Client: The target is the fibronectin type-III domain of receptor-type tyrosine-protein phosphatase beta.

Target sequence: QVTDLHVANQGMTSSLFTNWTQAQGDVEFYQVLLIHENVVIKNESISSETSRYSFHSLKSGSLYSVVVTTVSGGISSRQVVVEGRT

Starting minibinder: SKRRRYRLELVYRDEDGKERTLVIEIEVDENSLTRALSDVFPVKSAERLLRLQLLTLQAIREALRAPGEDPKEIFKKVIPELEVISAKKTEVQ

The two are predicted to dock like this:
Amino acid sequence: QVTDLHVANQGMTSSLFTNWTQAQGDVEFYQVLLIHENVVIKNESISSETSRYSFHSLKSGSLYSVVVTTVSGGISSRQVVVEGRT
Amino acid sequence: SKRRRYRLELVYRDEDGKERTLVIEIEVDENSLTRALSDVFPVKSAERLLRLQLLTLQAIREALRAPGEDPKEIFKKVIPELEVISAKKTEVQ
Repeated sequence: QVTDLHVANQGMTSSLFTNWTQAQGDVEFYQVLLIHENVVIKNESISSETSRYSFHSLKSGSLYSVVVTTVSGGISSRQVVVEGRT
Repeated sequence: SKRRRYRLELVYRDEDGKERTLVIEIEVDENSLTRALSDVFPVKSAERLLRLQLLTLQAIREALRAPGEDPKEIFKKVIPELEVISAKKTEVQ
């Protein structure tokens, strides 16, 4: 799984900036989900060479859940979830 | 702020009749979920997997808002498609 998953708005009212420490071992890609009010609003596959992803055009002042999973050989790691507010 | 950590063990019966345990480690600040680390449901359908993940987070949030209620009953209500056998929450550290 990834470690040190962080989510911050960095002073922006409609954006969330996400970063993490790259997972150990062979990783084919990361799956990043953005959840708002129990609905997945973004589902992205991110290159294994990257350890960050940003969301834009979000509702201001809103609470979001960010989920990151590592995928290798079709097998997903345990999910890491962090809450973030715009 | 007071951060507390809990280990939630969810025991359920899968479609083949086997008991399985899903472990979720959570971090809470004043009854608000801030972080979680969750096992993955061993299901083949991506749609079902995603739905179960969402409902599990919802059940955790409801359980945090209602500490006097039995977590097993909350999970059964929120995820009726899952045959929940037990749900135990233990504070860690």

Consultant: The structures are computed, so every effect on binding is a prediction rather than a measurement.

Client: The first step is S38I/V40E. Binder S38, in strand 3, pairs its backbone with target Q79, while binder V40, in a loop, grazes target S76 through Q79. What happens?

Consultant: The pair is predicted to impair binding severely. No reliable bound arrangement emerges, so neither substitution can be singled out.

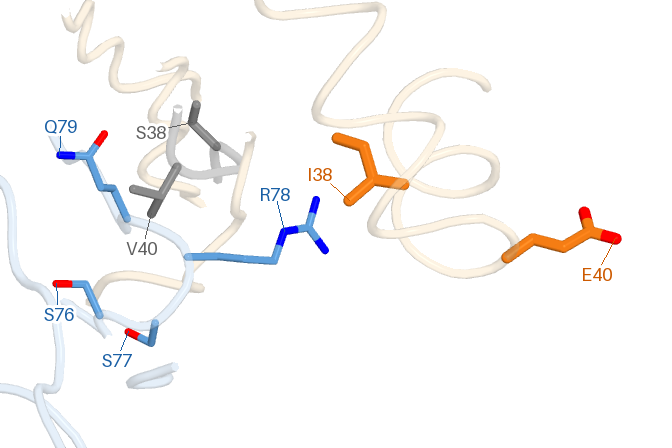
S38I/V40E overlaid on the earlier pose, with old side chains gray, new ones orange and target S76 through Q79 blue. These views use one predicted model apiece and draw its polar contacts as dashes; the discussion ignores those that don't recur across predictions.

Client: What about L50I/L54V in helix 1? Both leucines rest on target V40, and L54 also meets target I35 and N38.

Consultant: This is predicted to improve binding and becomes the current lead. I50 lies against target L33, while V54 keeps target I35 and N38. These beta-branched side chains may fit the largely hydrophobic sheet better.

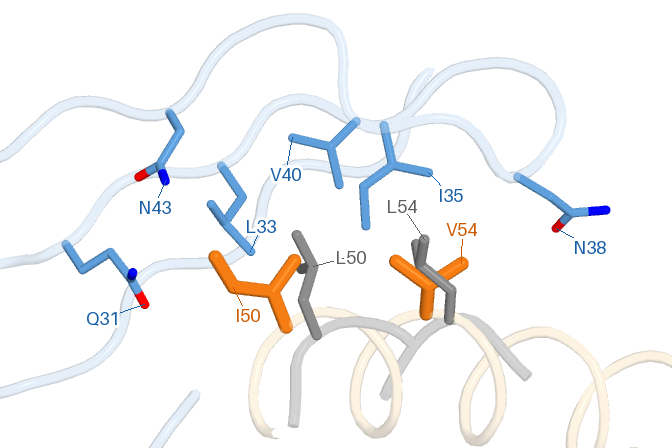
L50I/L54V beside target L33, I35, N38 and V40.

Client: Next is I50A/Q53D. Binder I50 contacts target L33, and binder Q53 hydrogen-bonds to target Q79.

Consultant: A large loss of binding is predicted, with no credible complex. Alanine may leave a hydrophobic gap, and aspartate may be too short to reach target Q79.

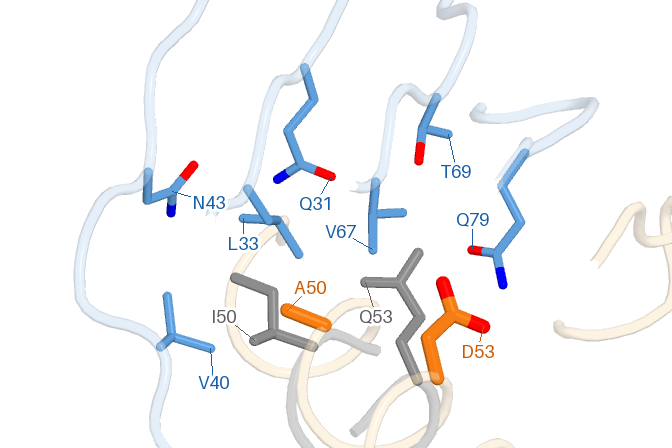
I50A/Q53D overlaid on the earlier pose, near target L33, T69 and Q79.

Client: And V40L/L57F? Binder V40 now sits against target S76, S77 and Q79, and helix residue L57 against target V81.

Consultant: Together they are predicted to impair binding sharply. The binder's placement becomes uncertain, perhaps because one or both larger side chains crowd the interface.

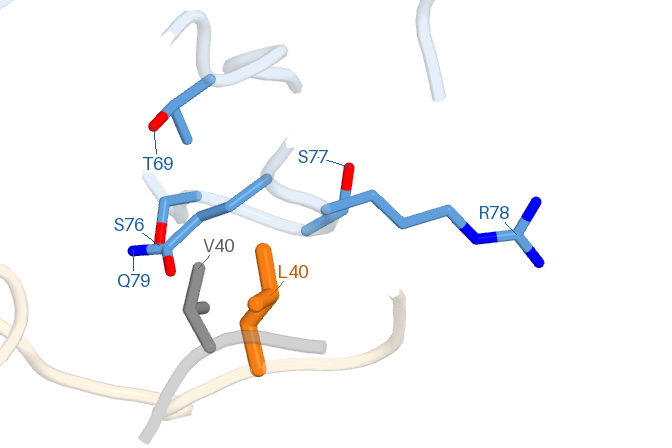
V40L near target T69 and S76 through Q79.

Client: A46S/L52N changes helix residues that have no consistent target contact. How does it fare?

Consultant: Predicted binding is far weaker, without a dependable pose. The contacts do not explain this, though serine and asparagine might destabilize the helix.

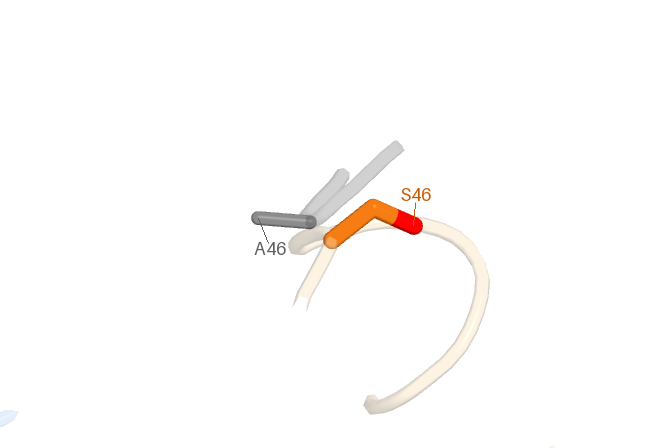
A46S, with no target residue close enough to show.

Client: What of S38N/L57W? Binder S38 has backbone pairing and a further hydrogen bond with target Q79, and binder L57 touches target V81.

Consultant: The step is predicted to impair binding. The asparagine keeps the bonds to target Q79, while W57 hydrogen-bonds to target S65 and covers V81 and E83. The cause is unclear, but added contacts need not mean a better fit.

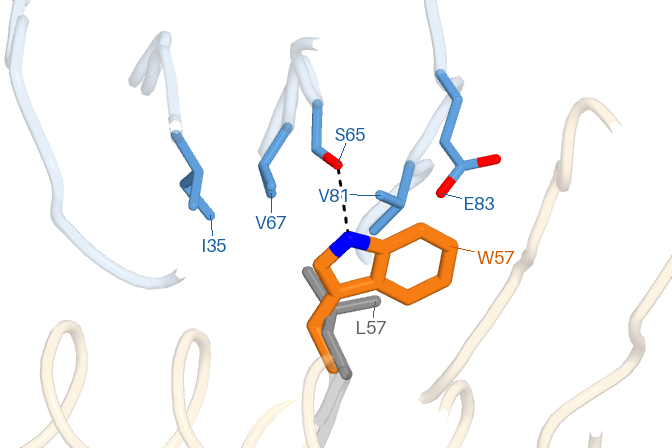
L57W among target S65, V81 and E83.

Client: Then comes R35E/V40I. R35, in the binder's strand 3, bonds to the backbone of target L5 and leans on V82. Binder V40 meets target S76, S77 and Q79.

Consultant: Binding is expected to suffer greatly, and no convincing pose remains. Glutamate cannot donate arginine's hydrogen bond, which may matter, though V40I could also contribute.

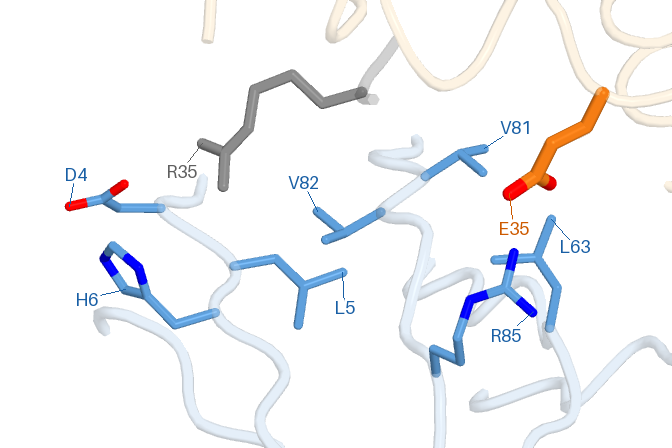
R35E overlaid on the earlier pose, near target D4, L5 and V82.

Client: How about S38N/V40M, where both original residues contact target Q79?

Consultant: It is predicted to impair binding heavily, leaving the docking unresolved. S38N retains a pose alongside L57W, so suspicion falls on the methionine or the combination.

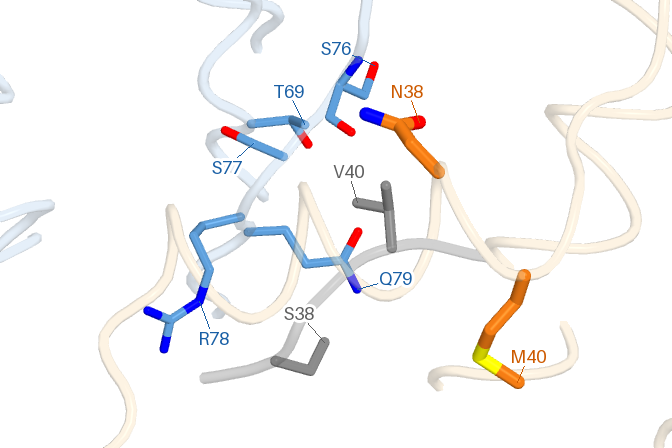
S38N/V40M overlaid on the earlier pose, beside target S76 through Q79.

Client: In L33K/V40N, binder L33 in strand 3 only brushes target E83, while binder V40 lies on target S76, S77 and Q79. What follows?

Consultant: Modelled binding drops steeply. No trustworthy complex appears, so nothing supports a salt bridge from the lysine to target E83. Losing valine's packing may play a part.

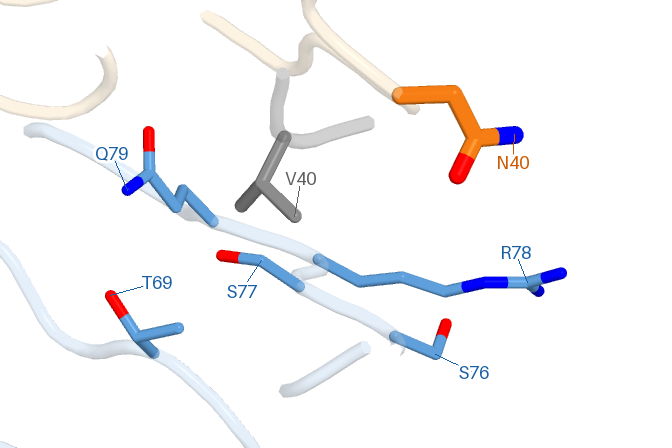
V40N near target T69 and S76 through Q79.

Client: And L49S/I50A in the helix? L49 skims target S76, and I50 rests on target L33.

Consultant: These are predicted to impair binding. S49 grazes target Q79 and A50 meets target V67, while binder V54 loses target N38 and binder R61 loses its bond to target S65. The smaller side chains probably let the helix shift.

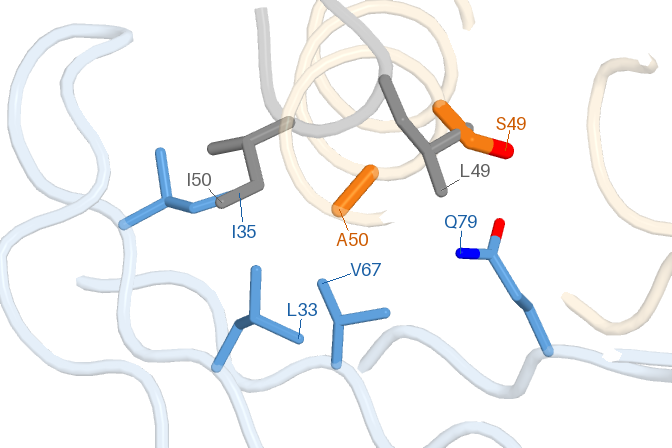
L49S/I50A with the old binder overlaid on the new pose, near target L33, V67 and Q79.

Client: R35K/Q53R replaces binder residues that hydrogen-bond to the target's L5 backbone and Q79, respectively. What is the result?

Consultant: Predicted binding is much poorer, with no well-defined pose. Lysine keeps the charge but may lack arginine's reach, and R53 may be too long for its site.

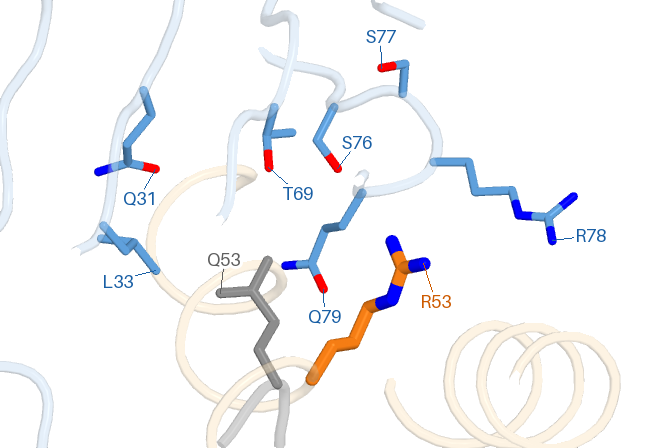
Q53R near target Q31, T69 and Q79.

Client: What about S38Q/V40E? Binder S38 pairs with target Q79, and binder V40 touches target S76, S77 and Q79.

Consultant: This is predicted to impair binding greatly. Without a reliable complex, there are no contacts to explain why.

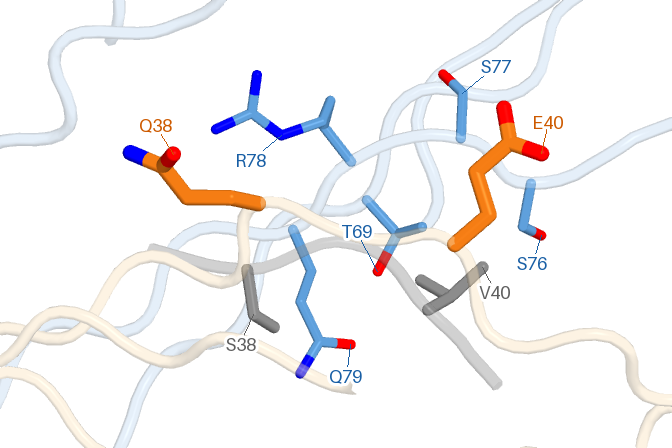
S38Q/V40E overlaid on the earlier pose, near target S76 through Q79.

Client: Now S38I/V40E is applied to the current lead, replacing the same serine and valine beside target Q79.

Consultant: Here it is predicted to improve binding, and both substitutions carry forward. I38 keeps the backbone pairing, E40 makes only glancing contact, and binder D39 and F41 gain contacts with target Q79. The previous step differs only at position 38, so isoleucine beats glutamine here, perhaps because it favors a strand. The same pair fares badly without L50I/L54V, so its effect depends on the helix.

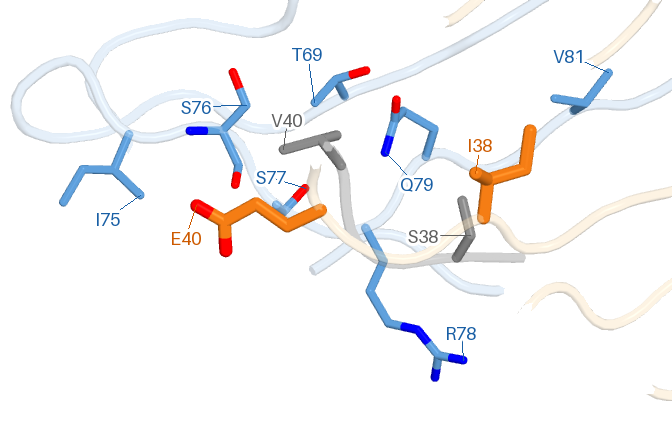
S38I/V40E beside target S76 through Q79 and V81.

Client: Next is S32G/L57I. Binder S32, in strand 3, has no lasting target contact, and L57 rests on target V81.

Consultant: Predicted binding improves, making this the current lead. I57 retains target V81, and G32 brushes target E83. Binder T34 engages E83 more closely and binder L37 reaches target T3, although A36 stops packing on V81. Glycine may let the strand settle, or isoleucine may seat the helix better.

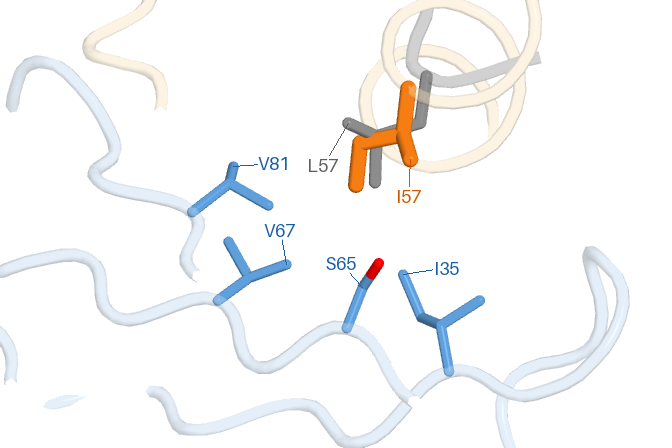
L57I among target I35, S65, V67 and V81.

Client: What does L33H/E40Q do? Binder L33 now lies against target E83, while E40 skims target S76 through Q79.

Consultant: It is predicted to impair binding. Q40 hydrogen-bonds to target S76, S77 and Q79, but H33 hardly reaches E83, and binder L37 leaves target T3 and V80 for Q1. Disturbed packing along the strand may outweigh the new bonds.

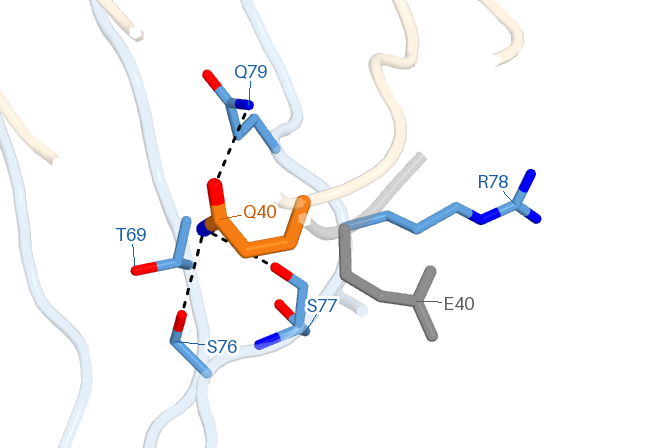
E40Q beside target S76, S77 and Q79.

Client: And R35L/L49Y? Binder R35 holds the target's L5 backbone and V82, while L49 lightly touches target Q31, S76 and Q79.

Consultant: Weaker binding is predicted. Both new side chains make only marginal contact, and binder T34 loses its pairing with target E83. Arginine's hydrogen bond plausibly anchors that end of the strand.

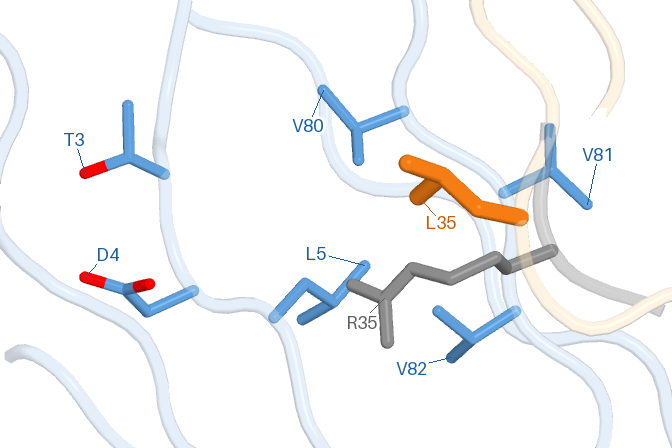
R35L near target L5, V80, V81 and V82.

Client: How does D39E/L49Q fare? Binder loop residue D39 forms a salt bridge with target R78 and a backbone hydrogen bond to Q79. L49 is at the interface's fringe.

Consultant: The pair is predicted to impair binding. E39 lies against target R78 without the salt bridge, Q49 grazes target Q79, and binder Q53 loses a bond to target T69. Glutamate's extra length may misplace the charge.

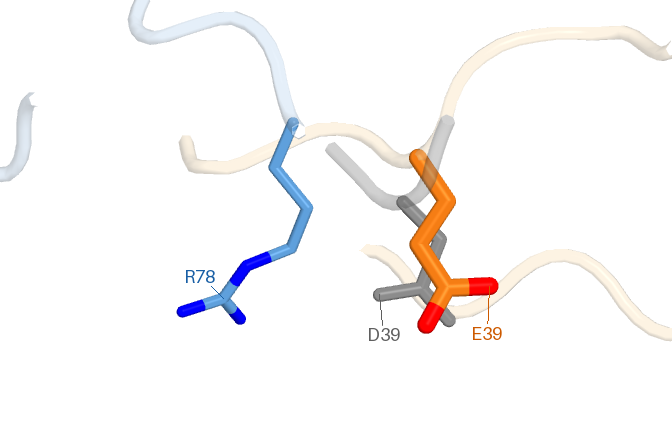
D39E beside target R78.

Client: What about I38N/F41K? Binder I38 pairs with target Q79, and both it and loop residue F41 press against that glutamine.

Consultant: A major loss is predicted, with no settled binding mode. Removing the nonpolar cover around target Q79 is a possible cause.

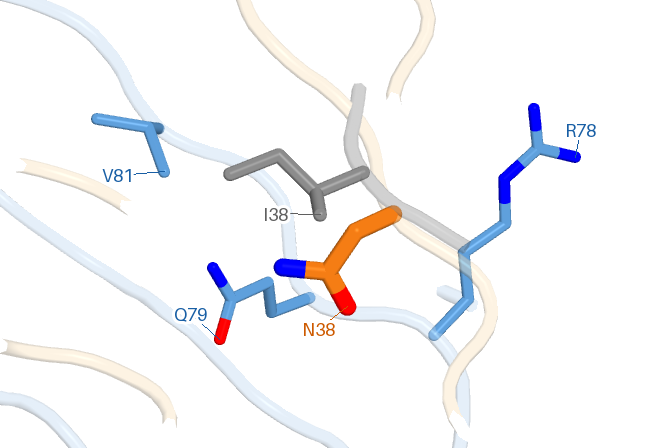
I38N near target R78, Q79 and V81.

Client: And L37D/I57Y? Binder L37 contacts target T3, R78 and V80, and I57 sits on target V81.

Consultant: This is predicted to impair binding severely. D37 forms a salt bridge with target R78, and Y57 hydrogen-bonds to target S65 and E83, but binder I50 and V54 lose target L33 and I35. The ring may pry the helix away, consistent with the poor results for phenylalanine and tryptophan, though none appears alone.

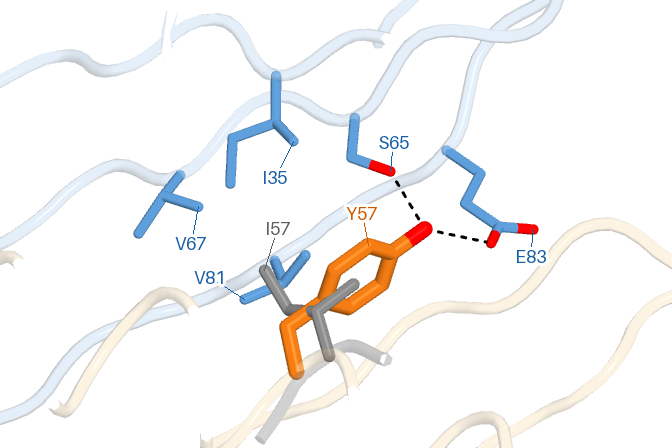
I57Y among target I35, S65, V81 and E83.

Client: Which design is best overall?

Consultant: The current lead, carrying S32G/S38I/V40E/L50I/L54V/L57I, is predicted to bind far better than the start, with a confidently modelled interface.

Its sequence: SKRRRYRLELVYRDEDGKERTLVIEIEVDENGLTRALIDEFPVKSAERLIRLQVLTIQAIREALRAPGEDPKEIFKKVIPELEVISAKKTEVQ

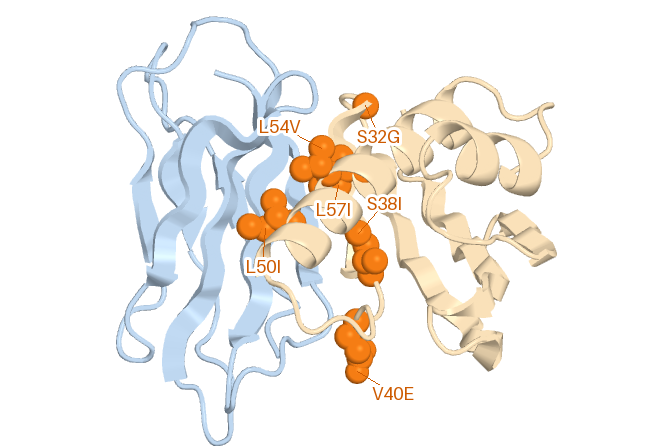
The final complex, with the target pale blue, the binder pale orange and side chains that differ from the start as orange spheres.

Client: What does this target want from a binder?

Consultant: The predictions favor a strand whose positions 34, 36 and 38 pair with the backbone of target E83, V81 and Q79. Along it and the adjoining loop, they favor arginine at 35 for the target's L5 backbone, leucine at 37 for target T3 and V80, aspartate at 39 for target R78, and nonpolar I38 and F41 around target Q79. Binder position 40 depends on context: glutamate is favored only alongside I38 and the revised helix.

On that helix, they favor compact, branched I50, V54 and I57 over target L33, I35 and V81. Polar Q53 bonds to target T69 and Q79, and R61 to target S65 and E83.

They disfavor variants with aromatics at binder position 57, alanine at 50, replacements for R35 or Q53, or polar bonds gained at the expense of packing. Because the substitutions come in pairs, these preferences for single positions remain inferences.